Designing a minibinder against a Shewanella DP-EP family protein

A phenylalanine on a loop, directly after a proline, is the landmark of this site on the target, a DP-EP family protein from Shewanella. The binder is a 65-residue miniprotein.

Target sequence: MDTYTFDVKVIVDSNSVPVFNYYAPGSDKPLTSEERVVTITGPSIIFYKLIETEFSPAGLKFVGAGFKTPFDGVIENVYVSDNGDTLVLEDLCVDTGTSNFQLLLKTTENNLTLMSPDPQVINKKK

Starting binder: MKEYLNHVEVEFLLKDISRNDEALFELAYDEVRARGIKVDEDPDKRSAEIKPGGLKIVVFLPKKQ

This is the structural model for those sequences.
């Protein structure tokens, strides 16, 4: 069982536009779009951990993953931790393919769904 | 179906749908439109959450002018 972990920071700039940045655990260097692509060859679990900053919306929590390709056969299960700070995607099936999804979050402030602007990509190869 | 400030959620049981991405979203659009609600049909403004035994479809509403 392989694991992949990304730290996620969501900030709202002076124009109230959410910006999503991704990091390897313990790093403060933002990952490029290519570095965020996950390529798996066997059963895997992918974690996104929400890191709160002073510029993050108050009460920000994951609510799930929004799939563009819900029937791609790559991601079988999606979980959110009890406190909403960790999103978990599981690939336990044997099929190959590509999953495209966006992170879904809510804030306590406006009861609005926030959706990451760029899809995350998981490629499953033999 | 639940309405929020900027989006609508539509839920389907897996037994009630075909396993086809485009057909799923079109079914969701039809449900929303049947209520007289205008949808933003931009593919970037929709998503499907996997739930036990079903799917929850999020469709964003057009921005107000």

That phenylalanine is target F71, and binder residues R19, L24 and L55 initially surround it. The binder's second strand pairs with the backbone of target F67, while binder residues 5 to 7 lie against target L112 and T113.

All structures and effects here come from comparing computed models, and none is measured. Each variant carries substitutions in the binder and is judged against the reference, the best design so far.

1. F25→Y and S47→A are made together. F25, in the first helix, rests on target P70, and S47, in the second strand, lies against target G66. The predicted effect is negative. The variant cannot be placed reliably on the target, so neither the added hydroxyl at 25 nor the missing one at 47 can be singled out.

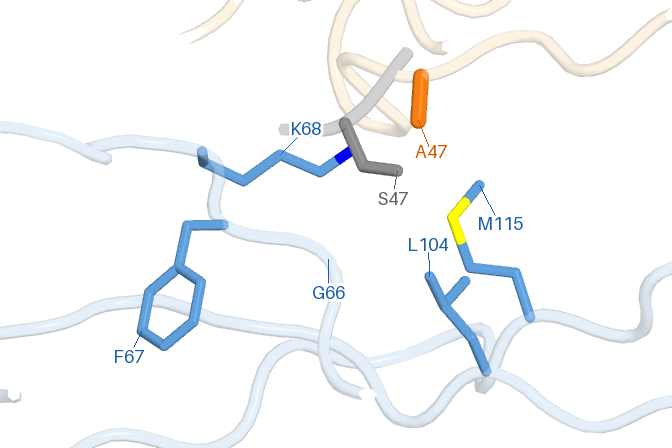
S47→A overlaid on the reference pose, with the old side chain gray, the new one orange and target residues, including G66, F67 and K68, blue. Each close-up shows one of several predicted models, with close polar atoms joined by dashes; the discussion ignores those that don't recur across predictions.

2. P43→E is combined with S47→N. The backbone of loop residue P43 hydrogen-bonds to target K68, and S47 touches target G66. This variant underperforms in silico and has no dependable pose. Losing proline may loosen the loop, but the asparagine could equally be responsible.

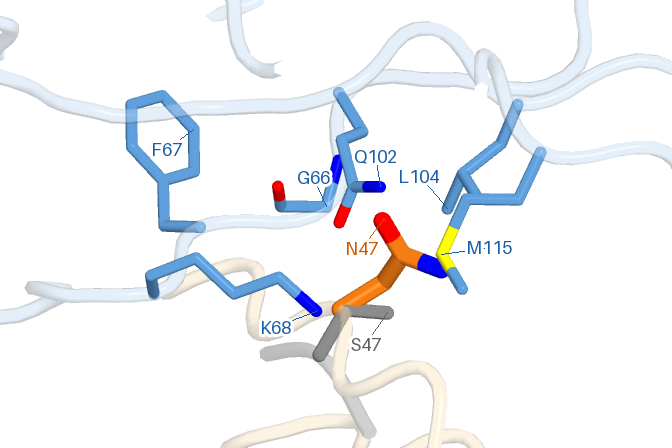
S47→N on the reference pose, near target G66, Q102 and M115.

3. Y4→T shrinks a loop residue that only grazes target K106 and N111. Predicted binding is improved, and the variant becomes the reference. T4 makes no steady contact itself, but binder N6 now packs against target T113, and binder D21 against target F71. Removing a bulky, little-used ring may let the binder settle closer.

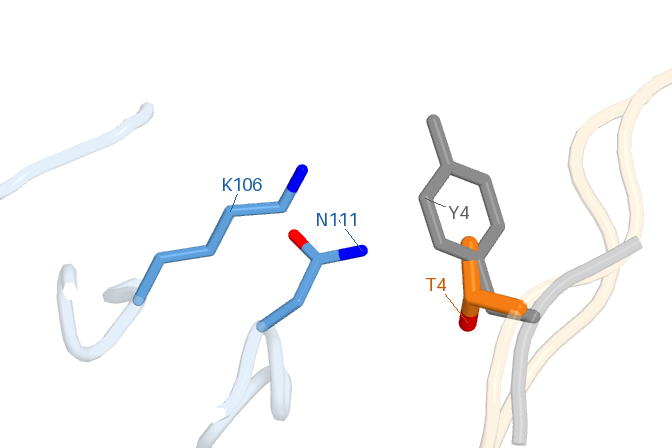
Y4→T beside target K106 and N111.

4. L14→I moves the branch point of a loop side chain at the fringe of target F71. The variant is predicted to bind much more weakly, and its placement is uncertain. So light a contact hardly explains the loss; branching next to the backbone may disturb the loop.

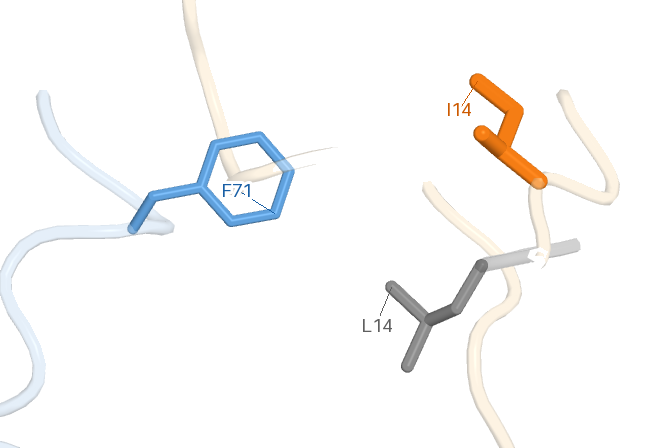
L14→I on the reference pose, with target F71.

5. N20→H puts a ring just before the first helix, where asparagine brushes target F71. Predicted binding is sharply reduced, with no trustworthy complex to inspect. Asparagine often stabilizes turns and helix starts, so its role here may be structural.

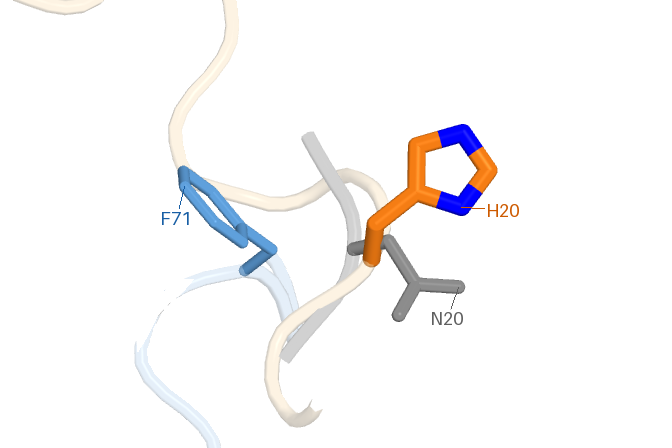
N20→H near target F71, overlaid on the reference pose.

6. S47→L, on its own, replaces the small polar side chain over target G66 with a larger hydrophobic one. The predicted effect is strongly negative. No convincing pose emerges, which suggests only that leucine is poorly accommodated among its present neighbours.

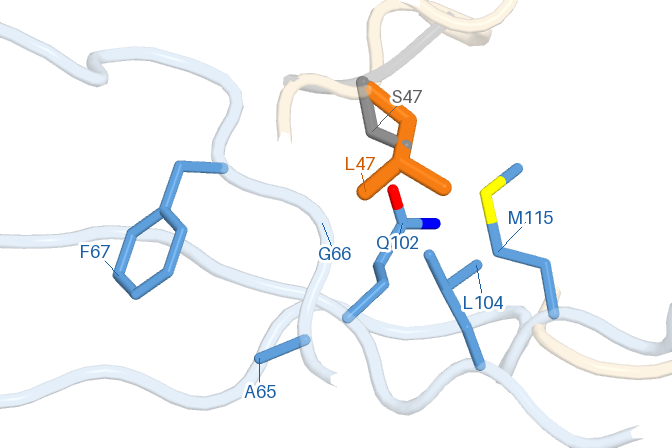
S47→L on the reference pose, facing target G66, Q102, L104 and M115.

7. F25→D introduces a charge where, in the current reference, the ring lightly touches target F67, K68 and P70. The variant underperforms badly in silico and finds no settled position. Aspartate is probably a poor partner for the nonpolar proline, and the phenyl ring may also support the binder's fold.

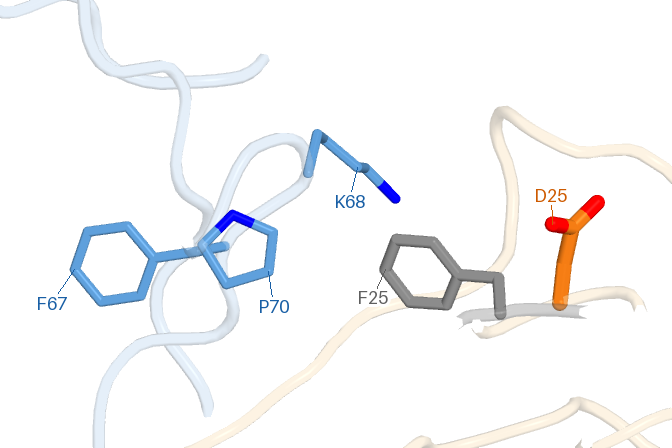
F25→D on the reference pose, by target F67, K68 and P70.

8. R19→Y exchanges a loop arginine lying against target F71 for an aromatic residue. Predicted binding is greatly reduced, and the pose is unresolved. Although two rings can stack, arginine's long, flexible chain may cover F71 in a way that rigid tyrosine cannot.

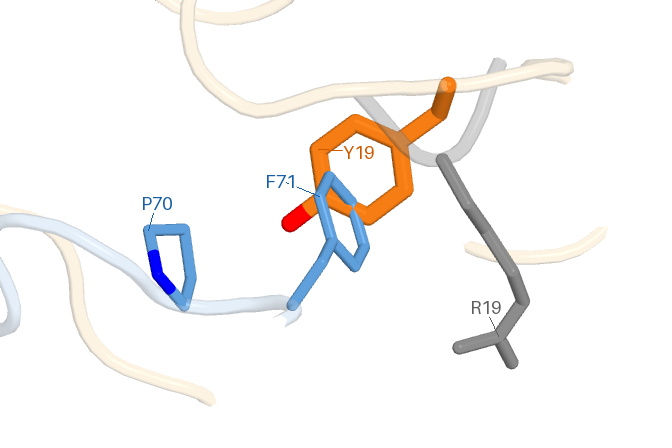
R19→Y with target P70 and F71, in the reference pose.

9. R46→Q removes the charge from a loop residue whose backbone hydrogen-bonds to target K68. The variant is predicted to bind far more weakly, without a reliable pose. Glutamine could offer the same backbone bond, so that contact does not explain the result.

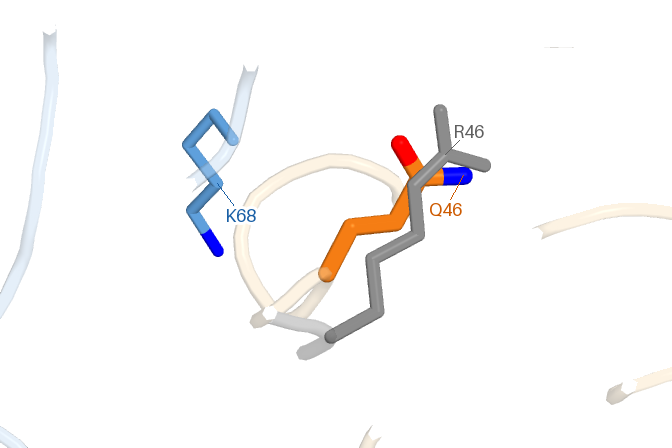
R46→Q on the reference pose, next to target K68.

10. L14→F enlarges the leucine that skims target F71. The predicted effect is large and negative, and no clear arrangement is found. With isoleucine also disfavored, the position seems to depend on leucine's shape more than on hydrophobicity alone.

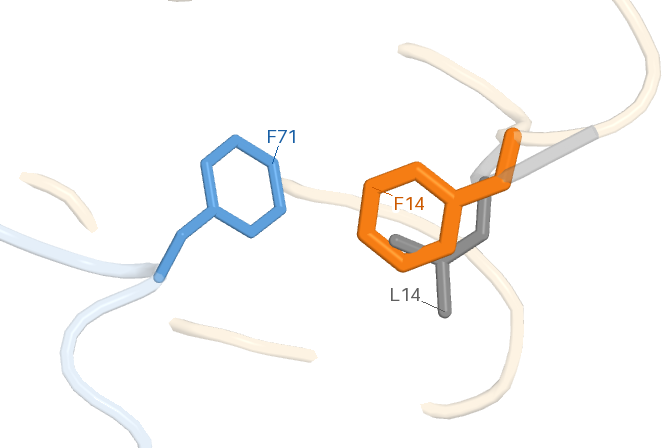
L14→F beside target F71, in the reference pose.

11. H7→Q alters a first-strand residue that both packs against and hydrogen-bonds to target T113. In silico, the variant underperforms by a wide margin. Its contacts cannot be assigned with confidence, but since glutamine can also form hydrogen bonds, the flat ring of histidine may be what matters.

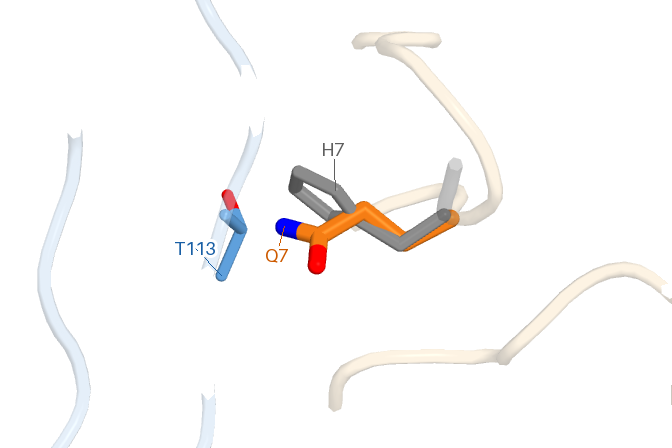
H7→Q on the reference pose, with target T113.

12. A48→E changes the second-strand residue that pairs with the backbone of target F67 and touches target P70. Predicted binding is much reduced, leaving no credible pose. A long, charged side chain probably cannot fit where a methyl group lets the two backbones meet.

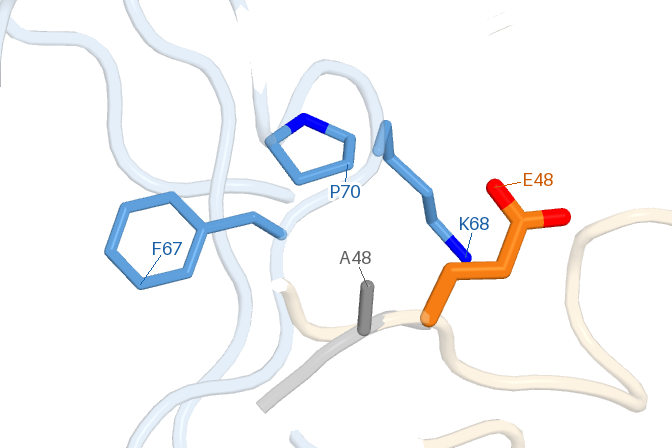
A48→E on the reference pose, against target F67, K68 and P70.

13. R46→E reverses the charge of the arginine whose backbone bonds to target K68. The predicted effect is strongly negative, and the binder's position is undefined. A nearby lysine thus does not guarantee a benefit from an acid. Both replacements at 46 suggest a role for the arginine side chain, perhaps within the binder.

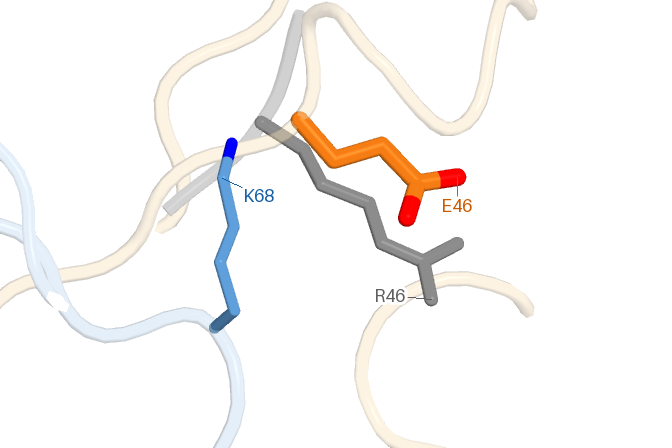
R46→E near target K68, overlaid on the reference pose.

14. D21→L replaces a first-helix aspartate that contacts target T69, P70 and F71 and hydrogen-bonds to the F71 backbone. This variant is predicted to bind much more weakly and lacks a dependable pose. Leucine's side chain cannot form that bond, which likely anchors the helix to the target loop.

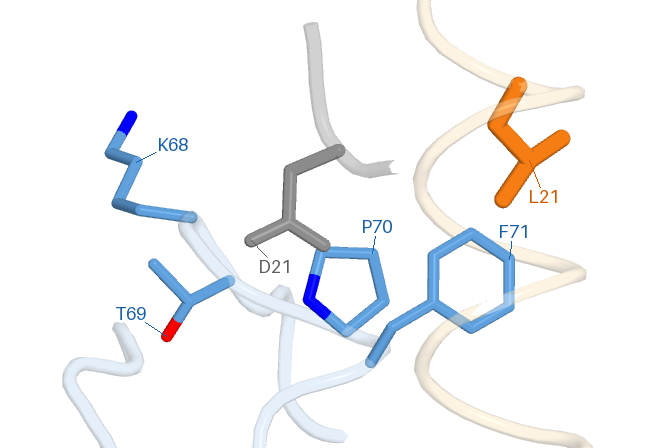
D21→L on the reference pose, along target T69, P70 and F71.

15. N6→D turns an amide into an acid at a loop position that touches target L112 and T113 and hydrogen-bonds to the T113 backbone. Predicted binding is steeply reduced, with no well-defined complex. The shape barely changes, so the likely cause is the added charge or the lost hydrogen-bond donor.

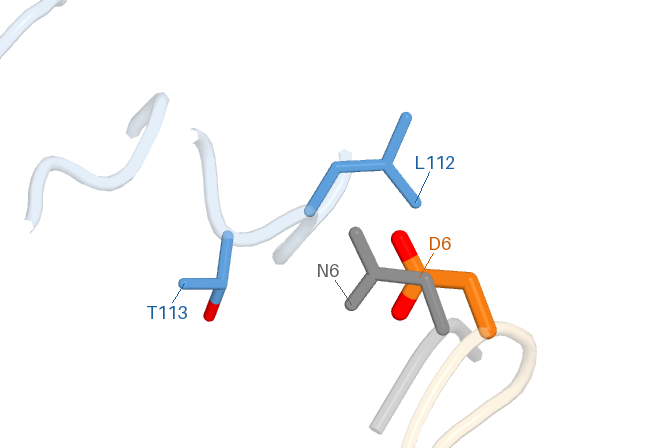
N6→D with target L112 and T113, in the reference pose.

16. S47→L and E49→Q change two residues on the same face of the second strand, which touch target G66 and L104 respectively. The pair far outperforms the reference in silico, and both substitutions are carried forward with T4. L47 reaches target Q102 and M115 as well as G66, Q49 stays on L104, and binder L14 closes onto target F71. Binder L5 leaves target L112, and the backbone bonds from binder P43 and R46 to target K68 disappear. Leucine plausibly fills the space above the glycine. Yet it was strongly unfavorable alone in variant 6, so the outcome depends on Q49, perhaps because a neutral amide is easier than a charge to press against a nonpolar surface. E49→Q is not tested alone, so its separate effect is unknown.

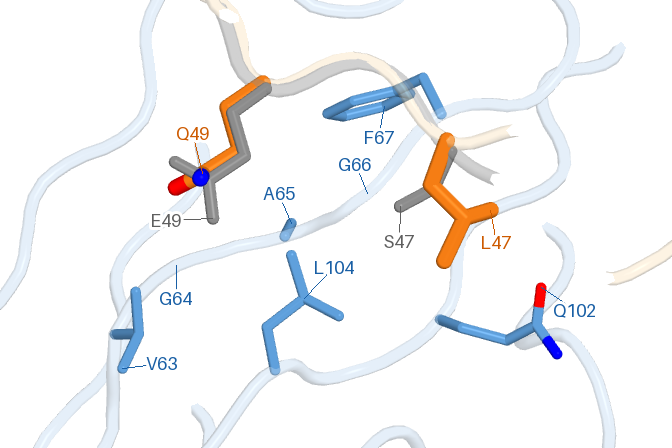
S47→L and E49→Q opposite target V63 to F67, Q102 and L104.

17. K45→W accompanies A48→L. Loop residue K45 has only a glancing contact with target M115, while A48 pairs with target F67 and touches P70. The predicted effect is strongly negative, and no reliable pose results. Crowding at 48 would agree with variant 12, but the tryptophan may also contribute.

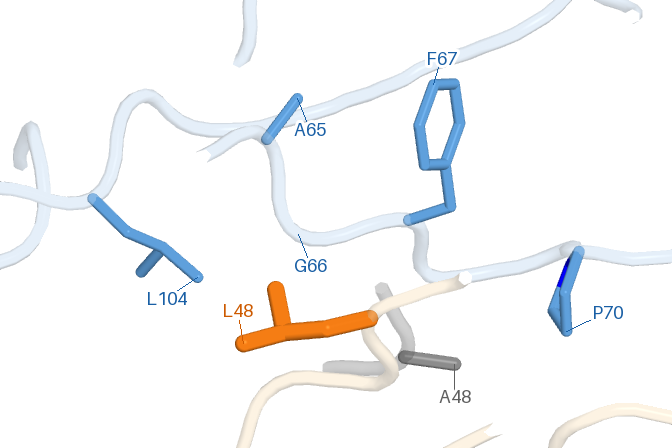
A48→L on the reference pose, near target G66, F67 and P70.

18. L5→D places an acid in the N-terminal loop, where leucine now rests on target N111. The variant is predicted to bind more tightly and becomes the reference. D5 keeps that packing and adds hydrogen bonding to N111, including a link between the backbones. Binder T4 now touches target N111 and L112 and bonds to T113. In exchange, binder H7 loses its bond to T113, F25 its contact with target K68, and Q49 its contact with target L104. A short polar side chain probably suits the asparagine better and draws the two loops together.

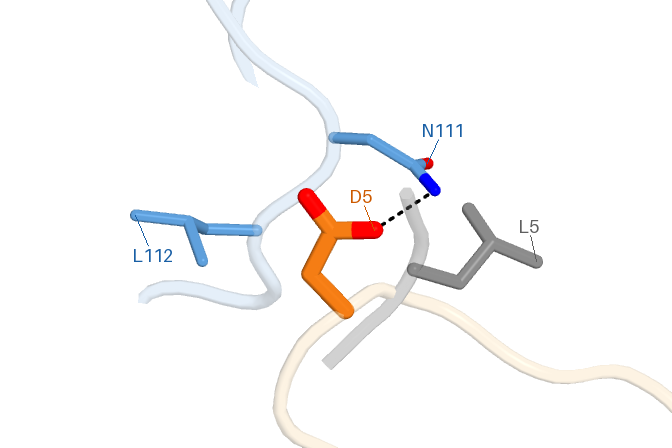
L5→D beside target N111 and L112.

The best design overall carries Y4→T, L5→D, S47→L and E49→Q, and is predicted to bind far more tightly than the start, with a confidently modelled interface.

Final binder: MKETDNHVEVEFLLKDISRNDEALFELAYDEVRARGIKVDEDPDKRLAQIKPGGLKIVVFLPKKQ

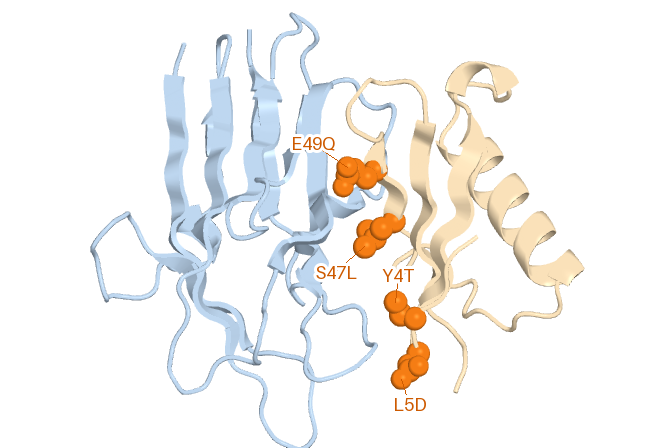
The final complex, with the target pale blue, the binder pale orange and the side chains that differ from the start as orange spheres.

The predictions favor a binder that holds three patches. Around target P70 and F71, they favor packing from binder L14, R19, L24, F25, I50 and I57, with D21 bonding to the target backbone and N20 retained beside it. Along target A65 to F67, they favor a small A48 for backbone pairing, flanked by hydrophobic L47 together with neutral Q49, which in the final model bonds to the A65 backbone and touches target V78. At target N111 to T113, they favor short polar residues able to form hydrogen bonds, namely binder T4, D5 and N6, followed by the ring of H7.

The models argue against acids at binder positions 6, 25, 46 and 48, against leucine at 47 while 49 remains glutamate, and probably against bulk at 48. They also favor keeping R46, and they disfavor every replacement tried at 14, 19, 20 and 21, where neither a new ring nor a different hydrophobic side chain improves predicted binding to the F71 loop.